Student: The target is a DUF2794 domain-containing protein from Alphaproteobacteria.

Target sequence: MAENTHRITPPEPRIAFHKTELQPILDVYGRLVMAGKARDYAIGMHKDVAIFAIFRRHAENPTWRIEKQPHLANMQGQYVVYGQAGQVLRRGRELAQVLRVFDRSRFRVIE

Starting nanobody: EVQLVESGGGLVQPGGSLRLSCTTSTSVSSFLMVGWYRQAPGKQRELVASILMNGNKIYADSMKGRFTISRDNARNTVFLEMNNLTTEDTAVYYCNAHKLARSGGIEQYWGQGTQVTVSS

This is the structural model for those sequences.
Amino acid sequence: MAENTHRITPPEPRIAFHKTELQPILDVYGRLVMAGKARDYAIGMHKDVAIFAIFRRHAENPTWRIEKQPHLANMQGQYVVYGQAGQVLRRGRELAQVLRVFDRSRFRVIE
Amino acid sequence: EVQLVESGGGLVQPGGSLRLSCTTSTSVSSFLMVGWYRQAPGKQRELVASILMNGNKIYADSMKGRFTISRDNARNTVFLEMNNLTTEDTAVYYCNAHKLARSGGIEQYWGQGTQVTVSS
Repeated sequence: MAENTHRITPPEPRIAFHKTELQPILDVYGRLVMAGKARDYAIGMHKDVAIFAIFRRHAENPTWRIEKQPHLANMQGQYVVYGQAGQVLRRGRELAQVLRVFDRSRFRVIE
Repeated sequence: EVQLVESGGGLVQPGGSLRLSCTTSTSVSSFLMVGWYRQAPGKQRELVASILMNGNKIYADSMKGRFTISRDNARNTVFLEMNNLTTEDTAVYYCNAHKLARSGGIEQYWGQGTQVTVSS
């Protein structure tokens, strides 16, 4: 990596969730907390992905990760939910549809 | 710096009502989520109710119908109206808010808490 001693190198762009994406995600998170299935979350912003990780306090790894992967937007879809073992629970182009993996009936079966 | 100040706690008889207030030092409408948690002695802190920026409200099932969360943007205040209180509602009640940072991360803020005591 070349160093520029007379300039500040601008930070690399990072993928983040927009406010309009975070609203339904936080709605899901709040409902999981109310159900006793989550207690905390962490958010990550990386070069190629934004991550919303949901934790049940008993595990070191997240119970769920909700990710935005923009490079897949025109292919299999940019939104994905991973389970605790890293398995894809749902992927798609529309966040609202992907988040339906947390619907009460489906959520209850997975629990 | 964001500050959350709770008020409205106190002693009340069973069946009584209280209204808690959480006043924010910045625009209350700018938070992604503002909510109320409570913690009784010997218990873990639990979420009671929350209101999202878009106005959606979330209540714990046991509080649904007894508790009402609302937001007054002009006063930078979120209220929790608590009705038909029982001794099981005795706890310290905390305001919690989530704010989107310029970096794209989320910052959480907590108030110092207000005591609610329900006893005859």

Tutor: All the structures and outcomes here are computed predictions, with no experimental confirmation.

Student: Numbering each chain sequentially, what does Gln108→Arg in the binder's CDR3 do?

Tutor: The modelled interface improves greatly. Gln108 only grazes the target's Tyr41, whereas arginine hydrogen-bonds to that residue's backbone and forms a salt bridge with neighbouring Asp40. Pairing a long, positive side chain with this acid probably outweighs the framework contacts lost, including binder Gln44's hydrogen bond to target Arg39. This variant becomes the working design.

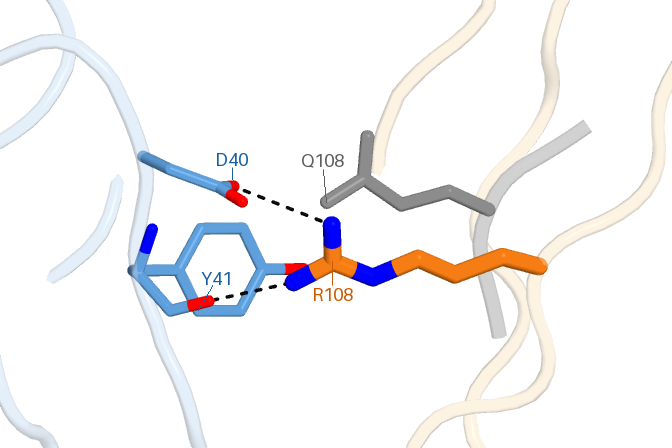
Gln108→Arg, with the old side chain in gray, the new one in orange, and target residues Asp40 and Tyr41 in blue. The close-ups each come from a single predicted structure, whose polar contacts are dashed; the text follows the consensus of the predictions, so the two can differ.

Student: What about Lys57→Pro/Ala101→Asp, in CDR2 and CDR3?

Tutor: The pair is predicted to be helpful and is carried forward. Position 57 just brushes the target's Met34 before and after, and position 101 has no lasting contact either way, so the contacts don't explain the gain.

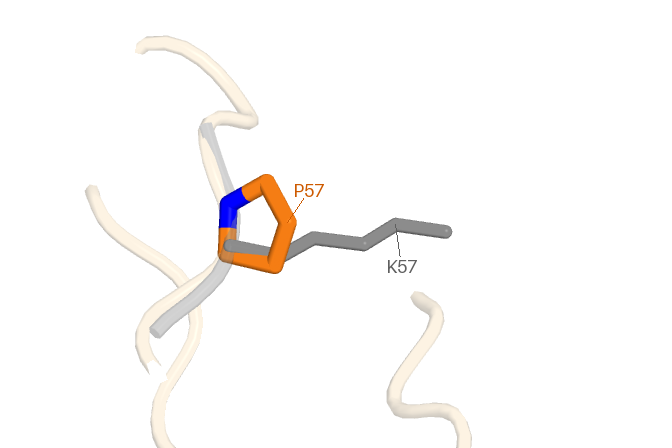
Lys57→Pro, with no target residue near enough to draw.

Student: And His98→Met in CDR3?

Tutor: It ranks far worse, so histidine stays. His98 lies against the target's Tyr41 and hydrogen-bonds to it, while the methionine variant cannot be placed reliably on the target. A flexible, nonpolar chain presumably cannot stand in for a compact ring with hydrogen-bonding nitrogens.

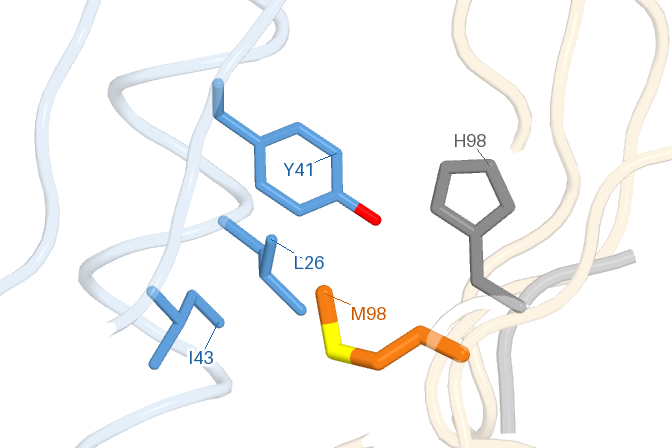
His98→Met beside target Leu26, Tyr41 and Ile43.

Student: How does Leu32→Val/His98→Phe fare?

Tutor: Predicted binding is sharply reduced, and neither replacement is kept. In the working design, CDR1's Leu32 rests against the target's helix at Leu26; the variant has no dependable binding mode. Valine has less reach, and phenylalanine offers a ring without histidine's hydrogen bond, but either could be responsible.

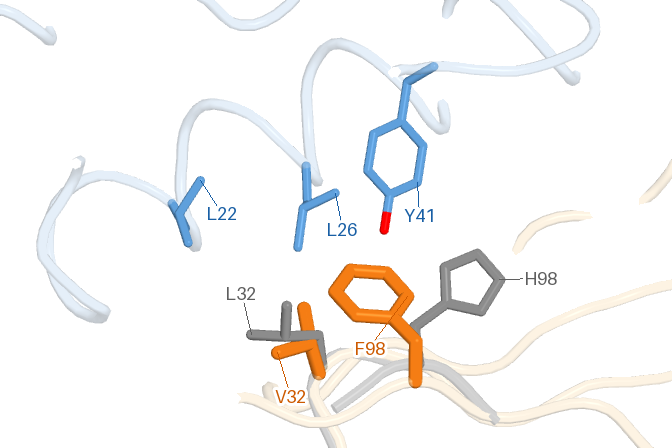
Leu32→Val/His98→Phe laid onto the earlier design's pose, with target Leu22, Leu26 and Tyr41.

Student: What happens with Met53→Leu/Arg108→Glu?

Tutor: The modelled interface deteriorates severely, and the working design stands. Met53 in CDR2 lies along the target's Lys19 and Gln23, and Arg108 pairs with its Asp40. After the replacements, the binder's placement is uncertain. Repulsion between glutamate and that aspartate is a plausible cause, though leucine's share is unknown.

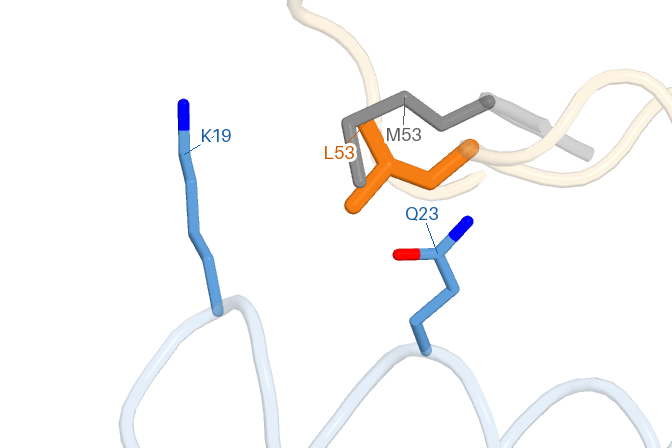
Met53→Leu near target Lys19 and Gln23.

Student: What does His98→Tyr/Leu100→Gly do to CDR3?

Tutor: It is predicted to be very harmful and is dropped. No convincing arrangement of the complex emerges. Tyrosine may be too large to reproduce histidine's bond to target Tyr41, while glycine removes the side chain that meets target Lys19 and Leu22 and may loosen the loop. These effects can't be separated here.

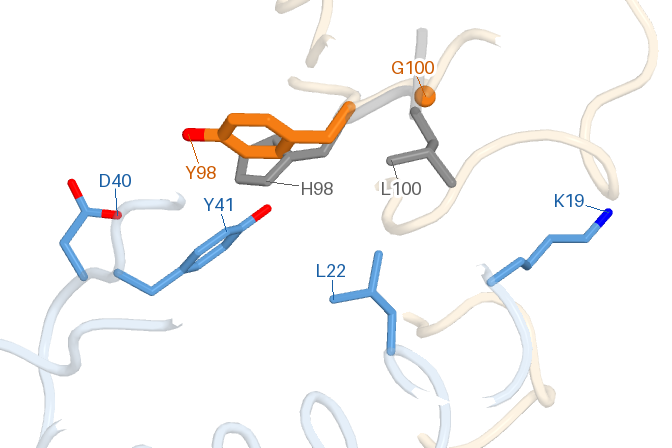
His98→Tyr/Leu100→Gly superimposed on the earlier pose, with target Lys19, Leu22, Asp40 and Tyr41.

Student: How about Met33→Ile/Leu52→Ile/Met53→Phe/Ile106→Asn, spread across the three CDRs?

Tutor: That ranks better and becomes the working design. The binder shifts, and Phe53 reaches target Leu26 as well as the Lys19 and Gln23 that methionine touches. Asn106 trades isoleucine's packing against target Tyr41 and Ile43 for a hydrogen bond to the Ile43 backbone, a natural partner for an amide. Ile33 keeps target Tyr41 but leaves Tyr29, and Ile52 keeps target Leu26 but leaves Asp27.

Elsewhere, the binder's framework Tyr37 gains a hydrogen bond to target Asp40, binder Asn54 and Asn56 lose theirs to target Asp27, and binder Leu100 parts from target Lys19. No single replacement can take the credit.

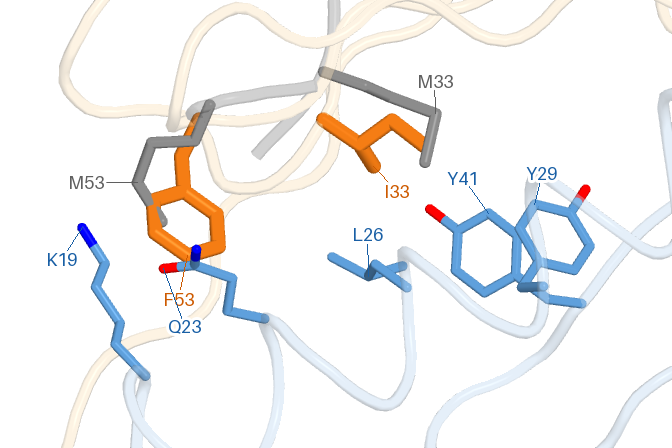
Met33→Ile/Met53→Phe among target Lys19, Gln23, Leu26, Tyr29 and Tyr41.

Student: What comes of Ile33→Ala/His98→Gln/Asn106→Thr/Arg108→Glu?

Tutor: Predicted binding is greatly reduced, so none is retained. The replaced residues all engage the target's strand at Asp40, Tyr41 or Ile43, and the variant has no trustworthy placement. Packing, hydrogen bonding and charge change together, which obscures the cause.

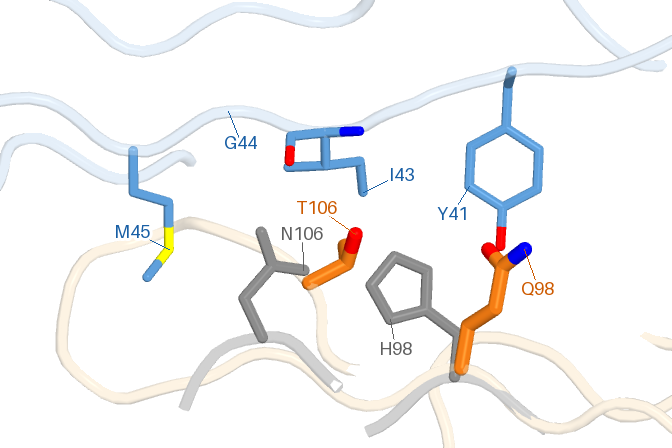
His98→Gln/Asn106→Thr overlaid on the earlier pose, with target Tyr41, Ile43, Gly44 and Met45.

Student: And Arg108→Glu alone?

Tutor: It ranks far worse, and arginine remains. Arg108 supplies the salt bridge to target Asp40 and both packing and a backbone hydrogen bond at Tyr41. Glutamate cannot donate that bond and probably repels the aspartate. This replacement is enough by itself to leave the binding mode unresolved, though that doesn't clear its companions in earlier variants.

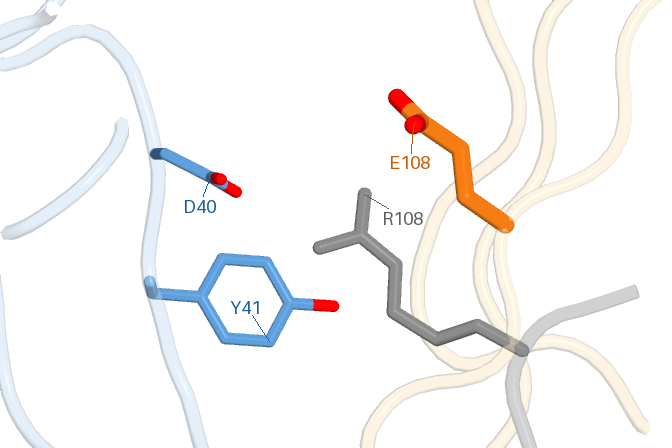
Arg108→Glu opposite target Asp40 and Tyr41.

Student: What is the effect of Phe53→Tyr?

Tutor: The modelled interface deteriorates, so phenylalanine stays. Tyrosine still meets target Gln23 and Leu26 and adds a hydrogen bond to Asp27, but gives up Lys19. The binder also shifts, separating its Ile52 from target Leu26 and its Leu100 from target Ile43 and Met45, although its Asn106 gains packing against Ile43. The new bond seems not to repay the lost hydrophobic contact.

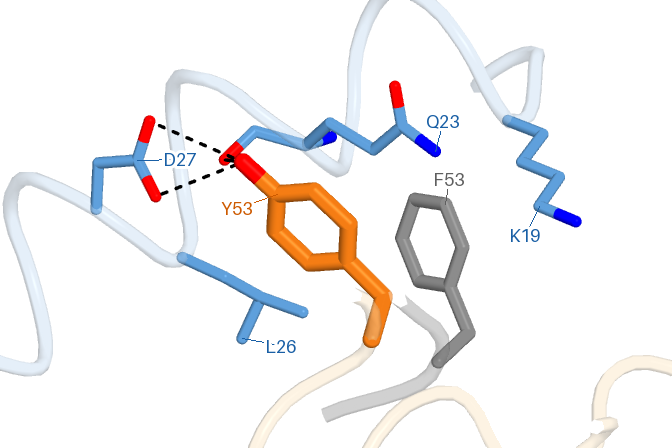
Phe53→Tyr with target Lys19, Gln23, Leu26 and Asp27.

Student: What about Ile52→Val/Asn56→Leu in CDR2?

Tutor: Predicted binding is essentially unchanged, and the pair isn't adopted. Valine preserves isoleucine's contact with target Leu26, and Leu56 leans on target Asp27, which asparagine hardly reaches. A hydrocarbon against a charged residue probably adds little.

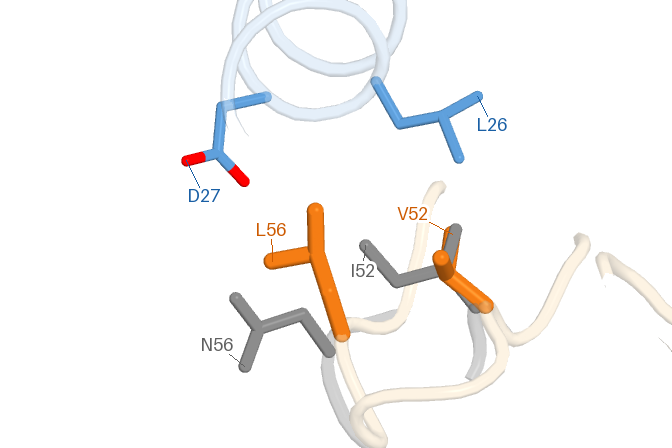
Ile52→Val/Asn56→Leu next to target Leu26 and Asp27.

Student: How does Leu100→Ile compare?

Tutor: It is predicted to be harmless but no advance, so leucine stays. Both isomers sit against the target's Ile43 and Met45, suggesting that this hydrophobic patch accepts either branching pattern.

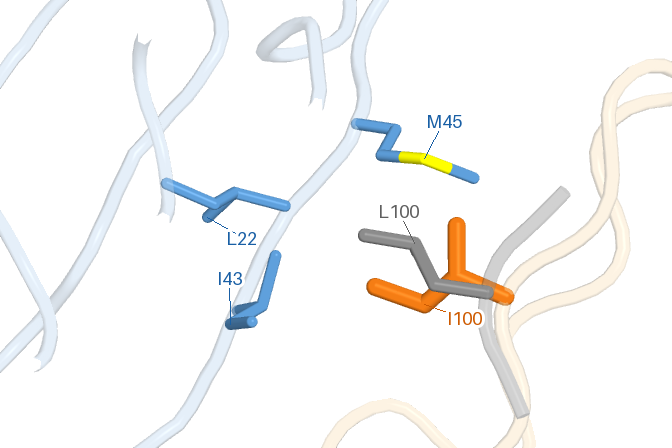
Leu100→Ile beside target Leu22, Ile43 and Met45.

Student: What if position 53 reverts, with Phe53→Met?

Tutor: The variant ranks worse and is set aside. Methionine touches target Lys19, Gln23 and Leu26, as phenylalanine does, and even adds Leu22, but binder Leu100 loses target Ile43. Since tyrosine also falls short, a rigid, wholly nonpolar ring may suit this helix face best. Touching more residues need not mean fitting better.

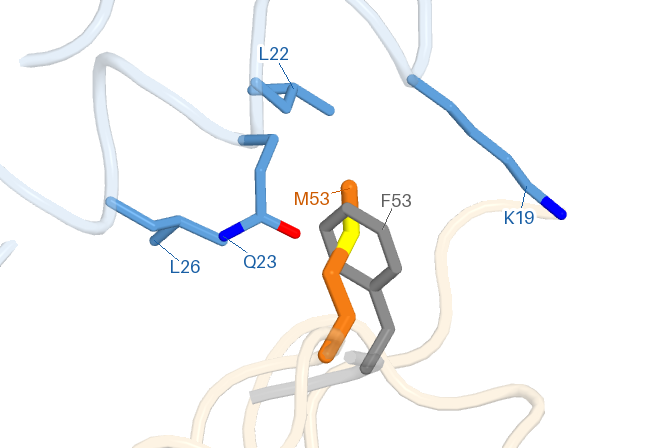
Phe53→Met with target Lys19, Leu22, Gln23 and Leu26.

Student: And Gly104→Ser in CDR3?

Tutor: It ranks about the same and isn't carried forward. Glycine only skims target Met45, and serine finds no consistent partner. Binder Leu100 also loses its contact with Met45, at no evident cost.

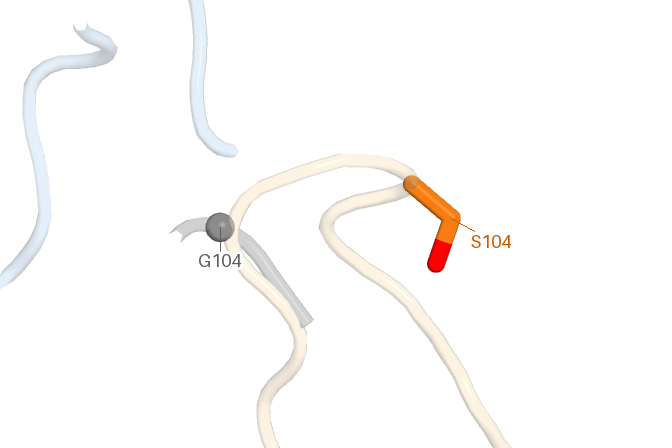
Gly104→Ser with the old binder laid onto the new pose and no target residue close enough to show.

Student: What does Leu32→Phe do in CDR1?

Tutor: Predicted binding holds about level, and the working design keeps leucine. The ring retains leucine's contacts with target Leu22 and Leu26 and extends to Tyr41 and Ile43. There appears to be room for a larger hydrophobic group, but the contacts don't show why it brings no gain.

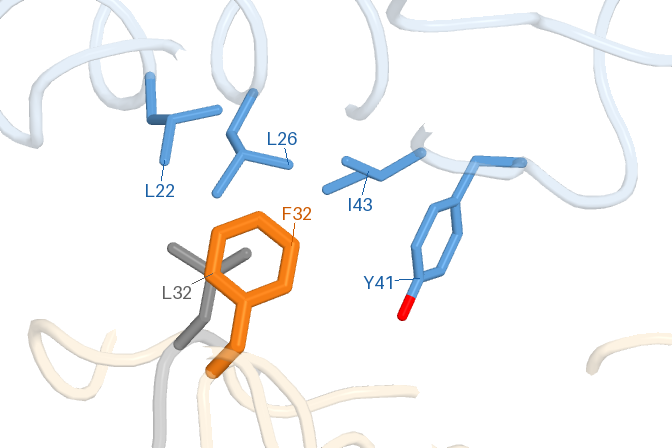
Leu32→Phe among target Leu22, Leu26, Tyr41 and Ile43.

Student: How does Leu32→Arg/Ile33→Leu/Asn54→Tyr/Gly105→Asp turn out?

Tutor: It is predicted to be strongly harmful and is discarded. Leu32 normally meets target Leu22 and Leu26, and Ile33 meets target Tyr41, while Asn54 and Gly105 lightly touch target Gln23 and Met45, respectively. The variant yields no reliable complex. Putting a charged arginine against leucines is a likely problem, but the other replacements may contribute.

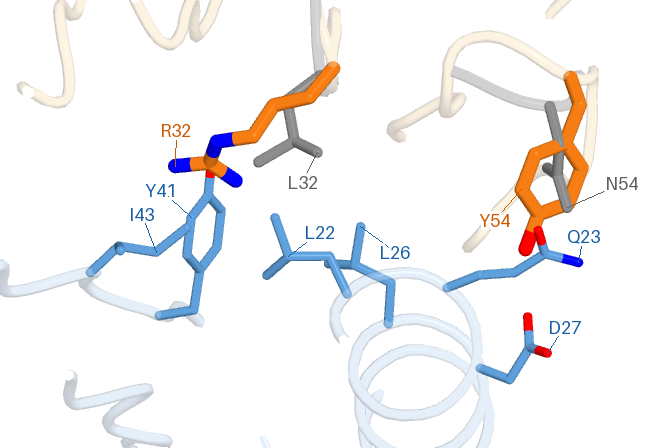
Leu32→Arg/Asn54→Tyr laid onto the earlier pose, with target Leu22, Gln23, Leu26, Asp27, Tyr41 and Ile43.

Student: Which design is best overall?

Tutor: The one carrying Met33→Ile/Leu52→Ile/Met53→Phe/Lys57→Pro/Ala101→Asp/Ile106→Asn/Gln108→Arg. It ranks far better than the starting nanobody, and its interface is predicted with confidence.

Its sequence: EVQLVESGGGLVQPGGSLRLSCTTSTSVSSFLIVGWYRQAPGKQRELVASIIFNGNPIYADSMKGRFTISRDNARNTVFLEMNNLTTEDTAVYYCNAHKLDRSGGNERYWGQGTQVTVSS

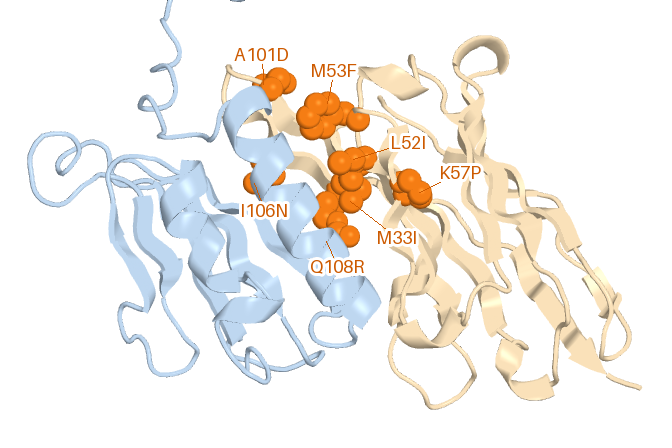
The whole final complex, with the target pale blue, the binder pale orange, and side chains that differ from the start as orange spheres.

Student: So what does this target want from a binder?

Tutor: Along the target's strand, the predictions favor precise polar partners from CDR3: arginine at 108 for Asp40 and the Tyr41 backbone, and histidine at 98 for Tyr41. Single replacements support both. The binder's Asn106 and Tyr37 add hydrogen bonds there and its Ile33 adds packing, though their separate worth is untested. Either leucine or isoleucine at 100 covers target Ile43 and Met45.

Against the target's helix around Leu22 and Leu26, they favor hydrophobic side chains: phenylalanine at 53, leucine or phenylalanine at 32, and an aliphatic residue at 52. The binder's Ile58 and Leu47 extend that cover to target Val33.

They argue against an acid at 108, giving up histidine at 98, and tyrosine or methionine at 53. Arginine at 32 and glycine at 100 are suspect too, but appear only alongside other replacements.